Mutating a nanobody against a phage terminase small subunit

The target was a bacterial phage terminase small subunit of the P27 family.

Target sequence: MKSPAPPKHLSAEARRWWRRLVSEYDITDEAGLLLLLAALEAFDRMRDAQAEIGRDGIVTLDRFGQRKPHPACVIERDARAQMLAALRALNLDLEPVRDAPGRPPGR

Starting nanobody, with each chain numbered sequentially: QLQLVESGGGLVQAGGSLRLSCTASGSFDLAGWFRQGPGKEREFVAYINLLFGRIYYADSVKGRFTISRDNAKNTLYLQMNSLKSEDTAVYYCAAVNFSREPELVWGKGTRVTVSS

Computed backbone of the complex, before any changes:
Amino acid sequence: MKSPAPPKHLSAEARRWWRRLVSEYDITDEAGLLLLLAALEAFDRMRDAQAEIGRDGIVTLDRFGQRKPHPACVIERDARAQMLAALRALNLDLEPVRDAPGRPPGR
Amino acid sequence: QLQLVESGGGLVQAGGSLRLSCTASGSFDLAGWFRQGPGKEREFVAYINLLFGRIYYADSVKGRFTISRDNAKNTLYLQMNSLKSEDTAVYYCAAVNFSREPELVWGKGTRVTVSS
Repeated sequence: MKSPAPPKHLSAEARRWWRRLVSEYDITDEAGLLLLLAALEAFDRMRDAQAEIGRDGIVTLDRFGQRKPHPACVIERDARAQMLAALRALNLDLEPVRDAPGRPPGR
Repeated sequence: QLQLVESGGGLVQAGGSLRLSCTASGSFDLAGWFRQGPGKEREFVAYINLLFGRIYYADSVKGRFTISRDNAKNTLYLQMNSLKSEDTAVYYCAAVNFSREPELVWGKGTRVTVSS
């Protein structure tokens, strides 16, 4: 069966996840692929936020010299939530899969 | 429960233009257009992710079709230019609001016929 190619606007890391998830869960329906796309766009946004935090630190100073969380911390949290929501709508298990009895396919 | 109604389909000559609308009963987080031509499987056309402002088009329509949204009206649009006979299909919108119903909801479709 022919696997759908990952959209080019996804990061290289997200495109690798696309190929792996499509293959592992046999995602061929257009609704499933759209939800996967949404999840991986959220993944890329989450990674971008993490990179901003990595450059600047998780705490910044406001105009009064008080410590405040980096604005990207909220972006990372929200992107992670949206990624998980899209994956849940696709009915995928986010935990790393191990070769253990009782782990259902696509769950 | 989100409900979607498409409109704007019709008969148009090749090279012409049409604008499709999809009116939603409420807000949505992401949406897209799909189409099914005669004797063919349903295929992806265009997608918009309102959470991150991302837009993506199938290669077959890139540069000719434009997806957009009017937030005030909960309406999704597909502007179709430079139409070809292979664009003949029933066009469907689909959308989801992850906070309420985490399943993609489909409209009933609107027919577009492109004559040569």

All structures and changes in binding described here were predicted by computation, and none was checked by measurement.

The first design carried the mutation Y47F. The nanobody's Y47 lay against target residues L34, L37, A38 and E41, and formed a hydrogen bond with E41. Predicted binding was far weaker, and the mutant could not be placed reliably on the target. Phenylalanine keeps the ring of tyrosine and lacks only its hydroxyl, which suggests that the bond to the glutamate was an important anchor. Y47 was retained.

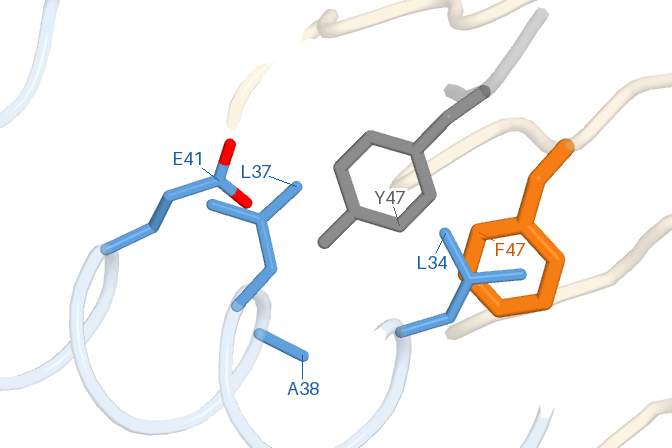
Y47F beside target L34, L37, A38 and E41, with the old side chain gray, the new one orange and target residues blue. Dashes in these pictures mark polar contacts in a single prediction; only those that persist from model to model count as bonds in the text.

R54H replaced an arginine that touched target H9 and E41. By the model, this design was about as likely to bind as the starting nanobody, which remained the working design. The histidine lost the contact with H9 but rested against E41 and hydrogen-bonded to it, so one interaction may have made up for another.

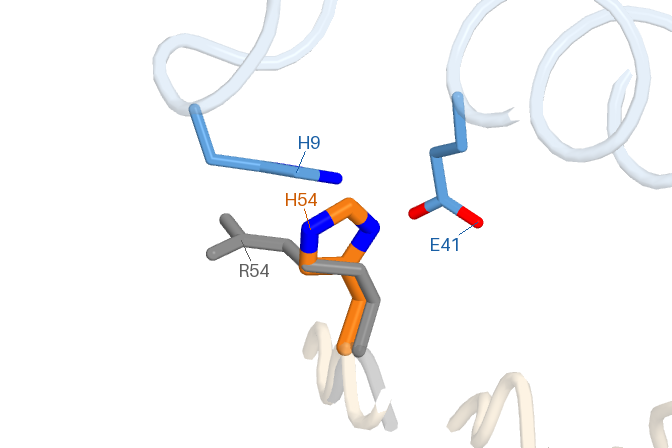
R54H with target H9 and E41.

F52R changed a ring that contacted target E41, A42, R45, A79 and Q82. The model rated binding much less likely and gave no trustworthy arrangement of the complex. Although an arginine might pair with target E41, it probably brought its positive charge too near target R45 and covered the alanines poorly. The mutation was dropped.

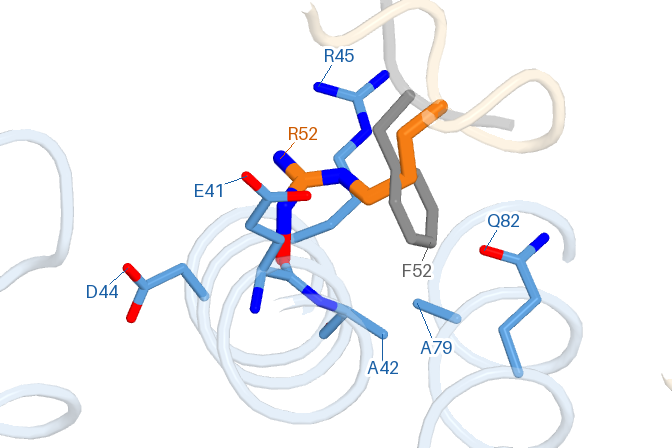
F52R among target E41, A42, D44, R45, A79 and Q82.

The next design combined N49Y, Y56Q and F98M. In the nanobody, N49 hydrogen-bonded to target E41, Y56 lay against target P7, H9 and L37, and F98 covered target L35, A85, A86 and A89. Predicted binding fell sharply, and the set was discarded. No dependable complex emerged to show which mutation was responsible, although losing a hydrogen bond or either aromatic surface could have contributed.

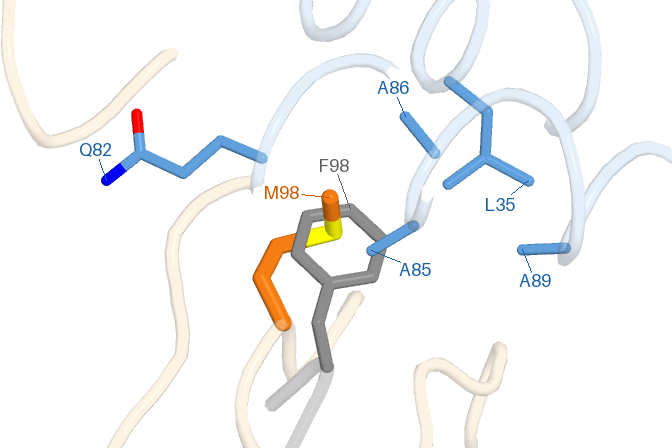
F98M with target L35, Q82, A85, A86 and A89.

P102T replaced a proline that only grazed target A89. Predicted binding was stronger, and this became the working design. The threonine made just glancing contact with target R88 and A89, but the nanobody's L104 now reached target L35. Proline restricts the backbone, so its removal may have let the loop settle more favorably.

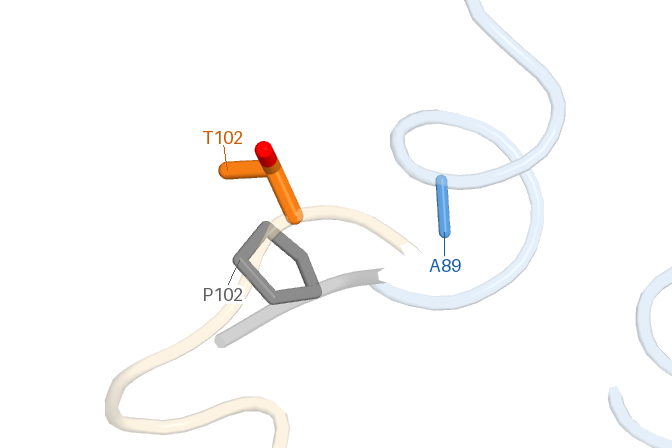
P102T near target A89.

In this working design, the nanobody's R54 touched target H9 and E41 and formed a salt bridge with E41. The mutation R54I made binding more likely, by the model, and was carried forward. Isoleucine touched only E41, while the nanobody's L30 gained contact with target A38 and its L51 with target D78. The salt bridge was apparently dispensable, and a compact, branched side chain may have allowed closer seating elsewhere.

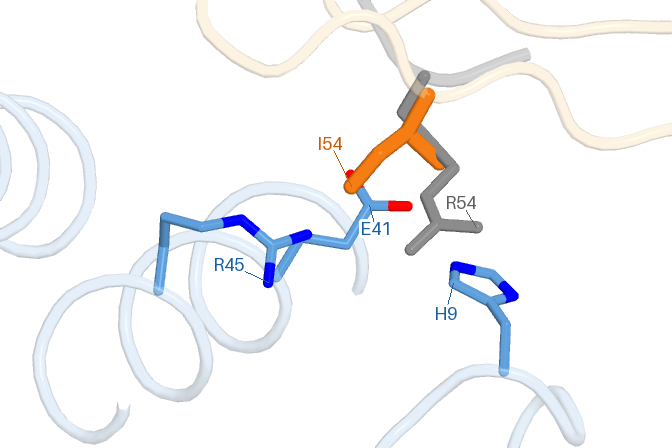
R54I with target H9, E41 and R45.

F98D put aspartate in place of a ring that now lay against target L35, Q82, A85 and A86. Much weaker binding was predicted, with no reliable placement of the nanobody, so F98 stayed. This patch of the target is largely nonpolar, and it probably could not compensate a carboxylate for the loss of surrounding water.

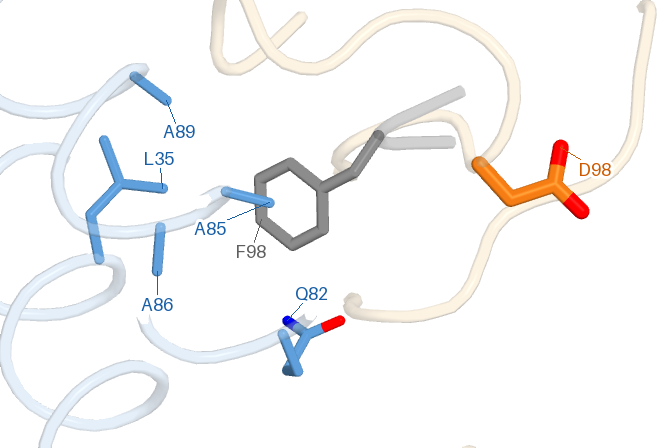
F98D with target L35, Q82, A85, A86 and A89.

F52L exchanged the ring contacting target E41, A42, R45 and A79 for a smaller hydrophobic side chain. Predicted binding strengthened, and the mutation joined the working design. Leucine gave up A79, kept the other contacts and formed a hydrogen bond to R45 through the backbone. Its smaller size probably let the main chain approach, without the charge that arginine had brought to this position.

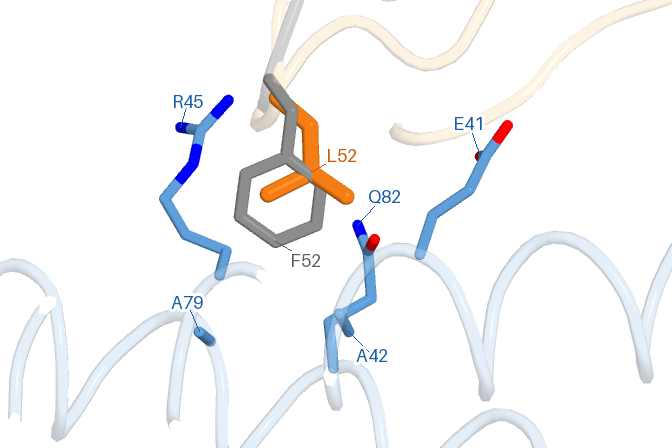
F52L among target E41, A42, R45, A79 and Q82.

V96I enlarged a nanobody residue that had no consistent contact with the target. Predicted binding was essentially unchanged, and valine was kept. The isoleucine only brushed target L35, presumably burying too little surface to matter.

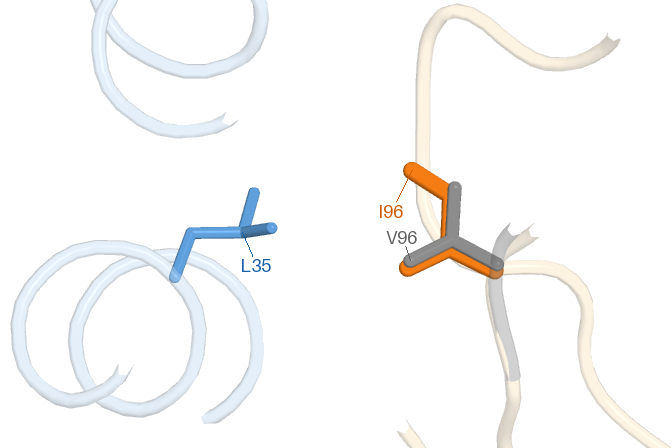
V96I near target L35.

L51H, L52Q and I54F were made together. The nanobody's L51 had touched target D78 and Q82, its L52 target E41, A42 and R45, and its I54 target E41. This design was far less likely to bind, by the model, and was set aside. H51 and Q52 both hydrogen-bonded to target Q82, and F54 reached target H9. However, the contacts with target D78 and A42 disappeared, as did the backbone bond to target R45 and the bonds from nanobody F44 to target E30 and nanobody N49 to target Q82. The new polar groups may have displaced better interactions, though no single mutation could be blamed.

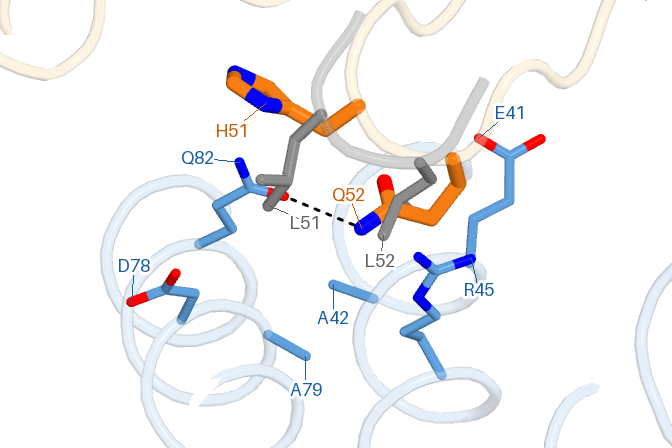
L52Q and L51H with target E41, A42, R45, D78, A79 and Q82.

Y47I replaced the tyrosine that spanned target L34, L37, A38 and E41 and hydrogen-bonded to E41. The result was a large loss in predicted binding, and tyrosine stayed. Isoleucine reached only L34, while nanobody F44 lost its backbone bond to target E30 and nanobody L51 left target D78. As with phenylalanine, hydrophobic character alone seemed insufficient here.

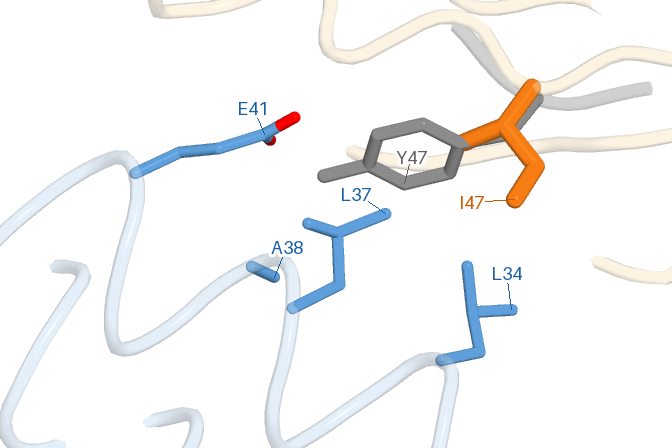
Y47I with target L34, L37, A38 and E41.

Another design combined N49H, F98Y and L104M. The nanobody's N49 had hydrogen-bonded to both target E41 and Q82, F98 had covered target L35, Q82, A85 and A86, and L104 had touched target A31, L34 and L35. Predicted binding was much weaker, and none of the mutations was kept. Y98 and M104 preserved the old contacts, with Y98 adding target A89. H49 touched target A38 and still bonded to Q82 but no longer to E41, and nanobody L30 lost A38. The broken link to E41 or a buried hydroxyl at position 98 could have been the cause, but these effects were not separated.

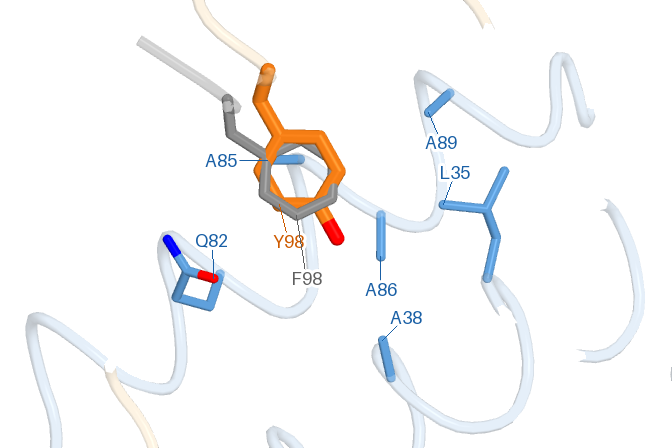
F98Y with target L35, A38, Q82, A85, A86 and A89.

L30H altered the nanobody leucine that rested on target A38. Binding became far less likely, by the model, which found no convincing position for the mutant. A polar ring was probably a poor partner for the methyl group of alanine, and the working design kept its leucine.

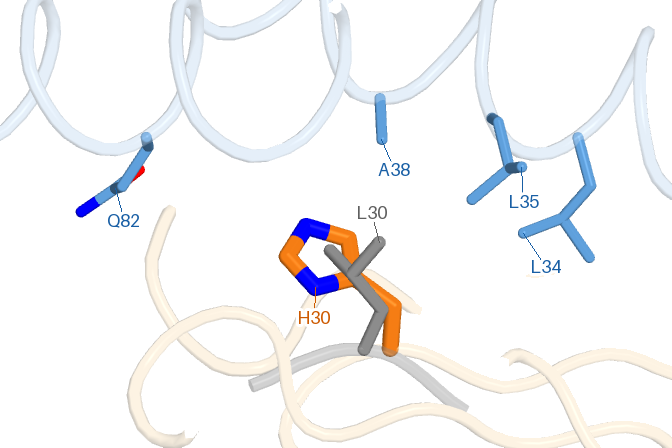
L30H with target L34, L35, A38 and Q82.

L30F placed a nonpolar ring at the same contact with target A38. Predicted binding dropped steeply, and the mutation was rejected. Phenylalanine touched both target L34 and A38, but nanobody Y47 lost A38 and nanobody L51 lost target D78. The extra bulk appeared to gain its own contact at the expense of others.

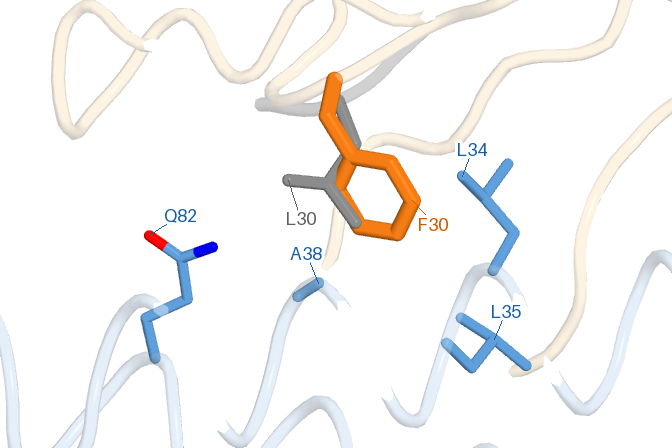
L30F with target L34, L35, A38 and Q82.

L30W was then combined with E103N and L104M. The nanobody's L30 had touched target A38, E103 had no lasting partner, and L104 had met target A31, L34 and L35. The model made this design much less likely to bind, and it was not adopted. W30 touched target L34 instead of A38, N103 remained unengaged, and M104 kept only A31. Nanobody F98 gained target A38, but Y47 and L51 lost the same contacts as with L30F. That resemblance suggests crowding at position 30, without excluding the other mutations.

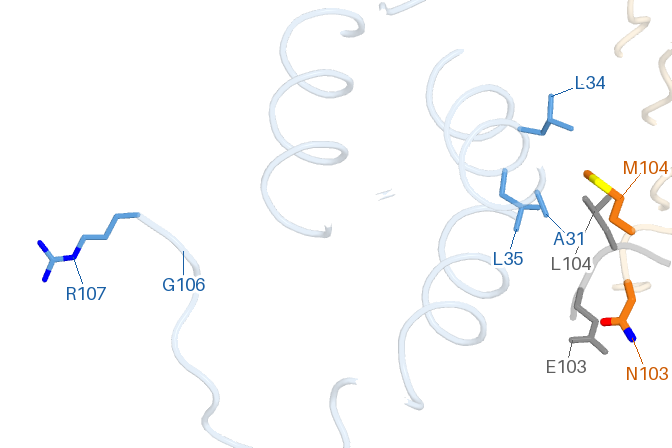
L104M and E103N with target A31, L34, L35, G106 and R107.

E103D shortened the nanobody glutamate that lacked a stable target contact. Predicted binding stayed about the same, and so the working design was unchanged. The aspartate lay near the similarly charged target D93, but any repulsion seemed small, perhaps because water screened it.

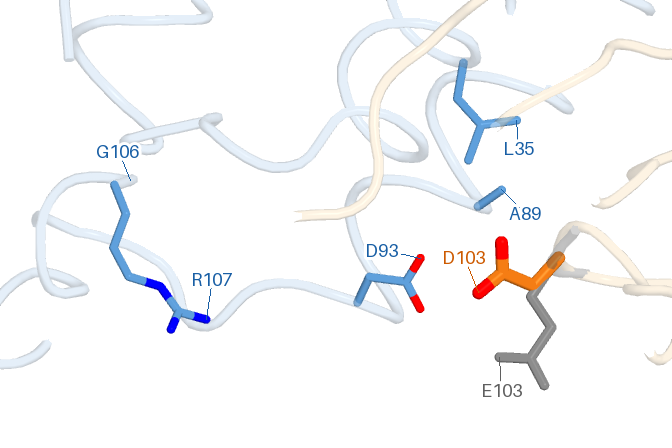
E103D with target L35, A89, D93, G106 and R107.

F98L, R100I and L104F came next, in one design. The nanobody's F98 had contacted target L35, Q82, A85 and A86, R100 had no regular partner, and L104 had contacted target A31, L34 and L35. Stronger binding was predicted, and all three entered the working design. L98 touched only A85 and A86, I100 remained unengaged, and F104 kept the partners of the leucine it replaced. Nanobody T102 settled onto target A89, F44 traded its backbone bond to target E30 for contact with target L34, and Y47 lost target A38. Redistributing hydrophobic bulk may have improved the fit, but these mixed changes did not clearly explain the gain or single out a mutation.

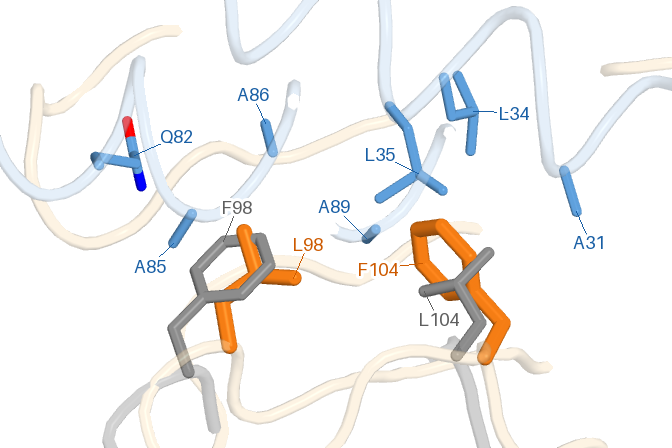
F98L and L104F with target A31, L34, L35, Q82, A85, A86 and A89.

Y47T replaced the tyrosine that now touched target L34, L37 and E41 and still hydrogen-bonded to E41. The design was less likely to bind, by the model, and was dropped. Threonine contacted only L34, and nanobody L98 gained target L35 while losing target A85. Threonine has a hydroxyl, but its side chain was probably too short to deliver it to E41.

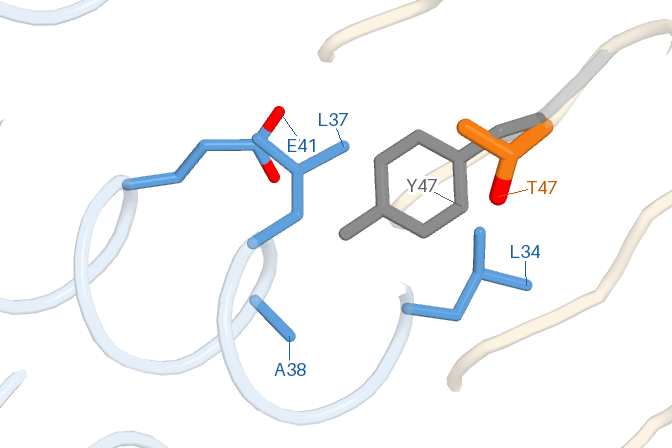
Y47T with target L34, L37, A38 and E41.

D29Q, L98E and T102L were introduced together. The nanobody's D29 had skimmed target Q82, L98 had covered target A85 and A86, and T102 had rested on target A89. Predicted binding was far weaker, and the working design stood. Q29 hydrogen-bonded to Q82 and L102 kept A89, but E98 held no stable contact and nanobody F44 lost target L34. The earlier F98D result makes the negative charge at position 98 a plausible cause, although it was not isolated here.

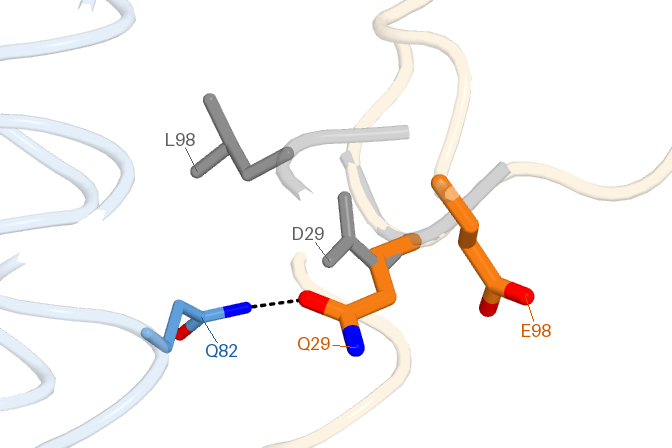
L98E and D29Q near target Q82, with the old nanobody laid onto the new pose.

The best design overall carried F52L, R54I, F98L, R100I, P102T and L104F. Its interface was modelled with confidence, and its predicted binding was far stronger than that of the starting nanobody.

Final sequence: QLQLVESGGGLVQAGGSLRLSCTASGSFDLAGWFRQGPGKEREFVAYINLLLGIIYYADSVKGRFTISRDNAKNTLYLQMNSLKSEDTAVYYCAAVNLSIETEFVWGKGTRVTVSS

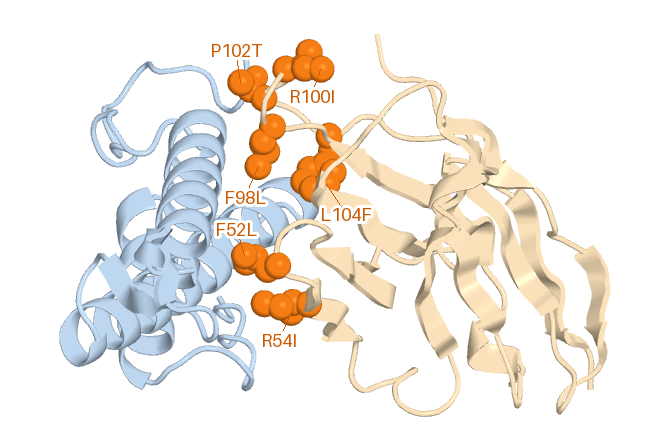
The whole final complex, with the target pale blue, the nanobody pale orange and side chains that differ from the start as orange spheres.

Against this target, the predictions favored a few polar anchors surrounded by closely fitted hydrophobic side chains. Nanobody position 47 needed tyrosine, which could both cover target L34 and L37 and hydrogen-bond to target E41. The nanobody's N49 linked target E41 and Q82, although it was never mutated alone. Leucine was favored at position 30 against target A38 and at 52 against target A42 and R45, and isoleucine at 54 beside target E41. The favored loop placed nanobody L98 on target A85 and A86, T102 on target A89, and F104 on target A31, L34 and L35. Nanobody F34, F44, L51 and Y56 completed the contact surface.

The predictions disfavored replacing Y47, putting a ring at position 30, or introducing a positive charge at 52 or a negative charge at 98. Conservative mutations at 96 and 103 made little difference. New hydrogen bonds and contacts did not ensure stronger predicted binding, so each is best weighed against what it disturbs in the rest of the interface.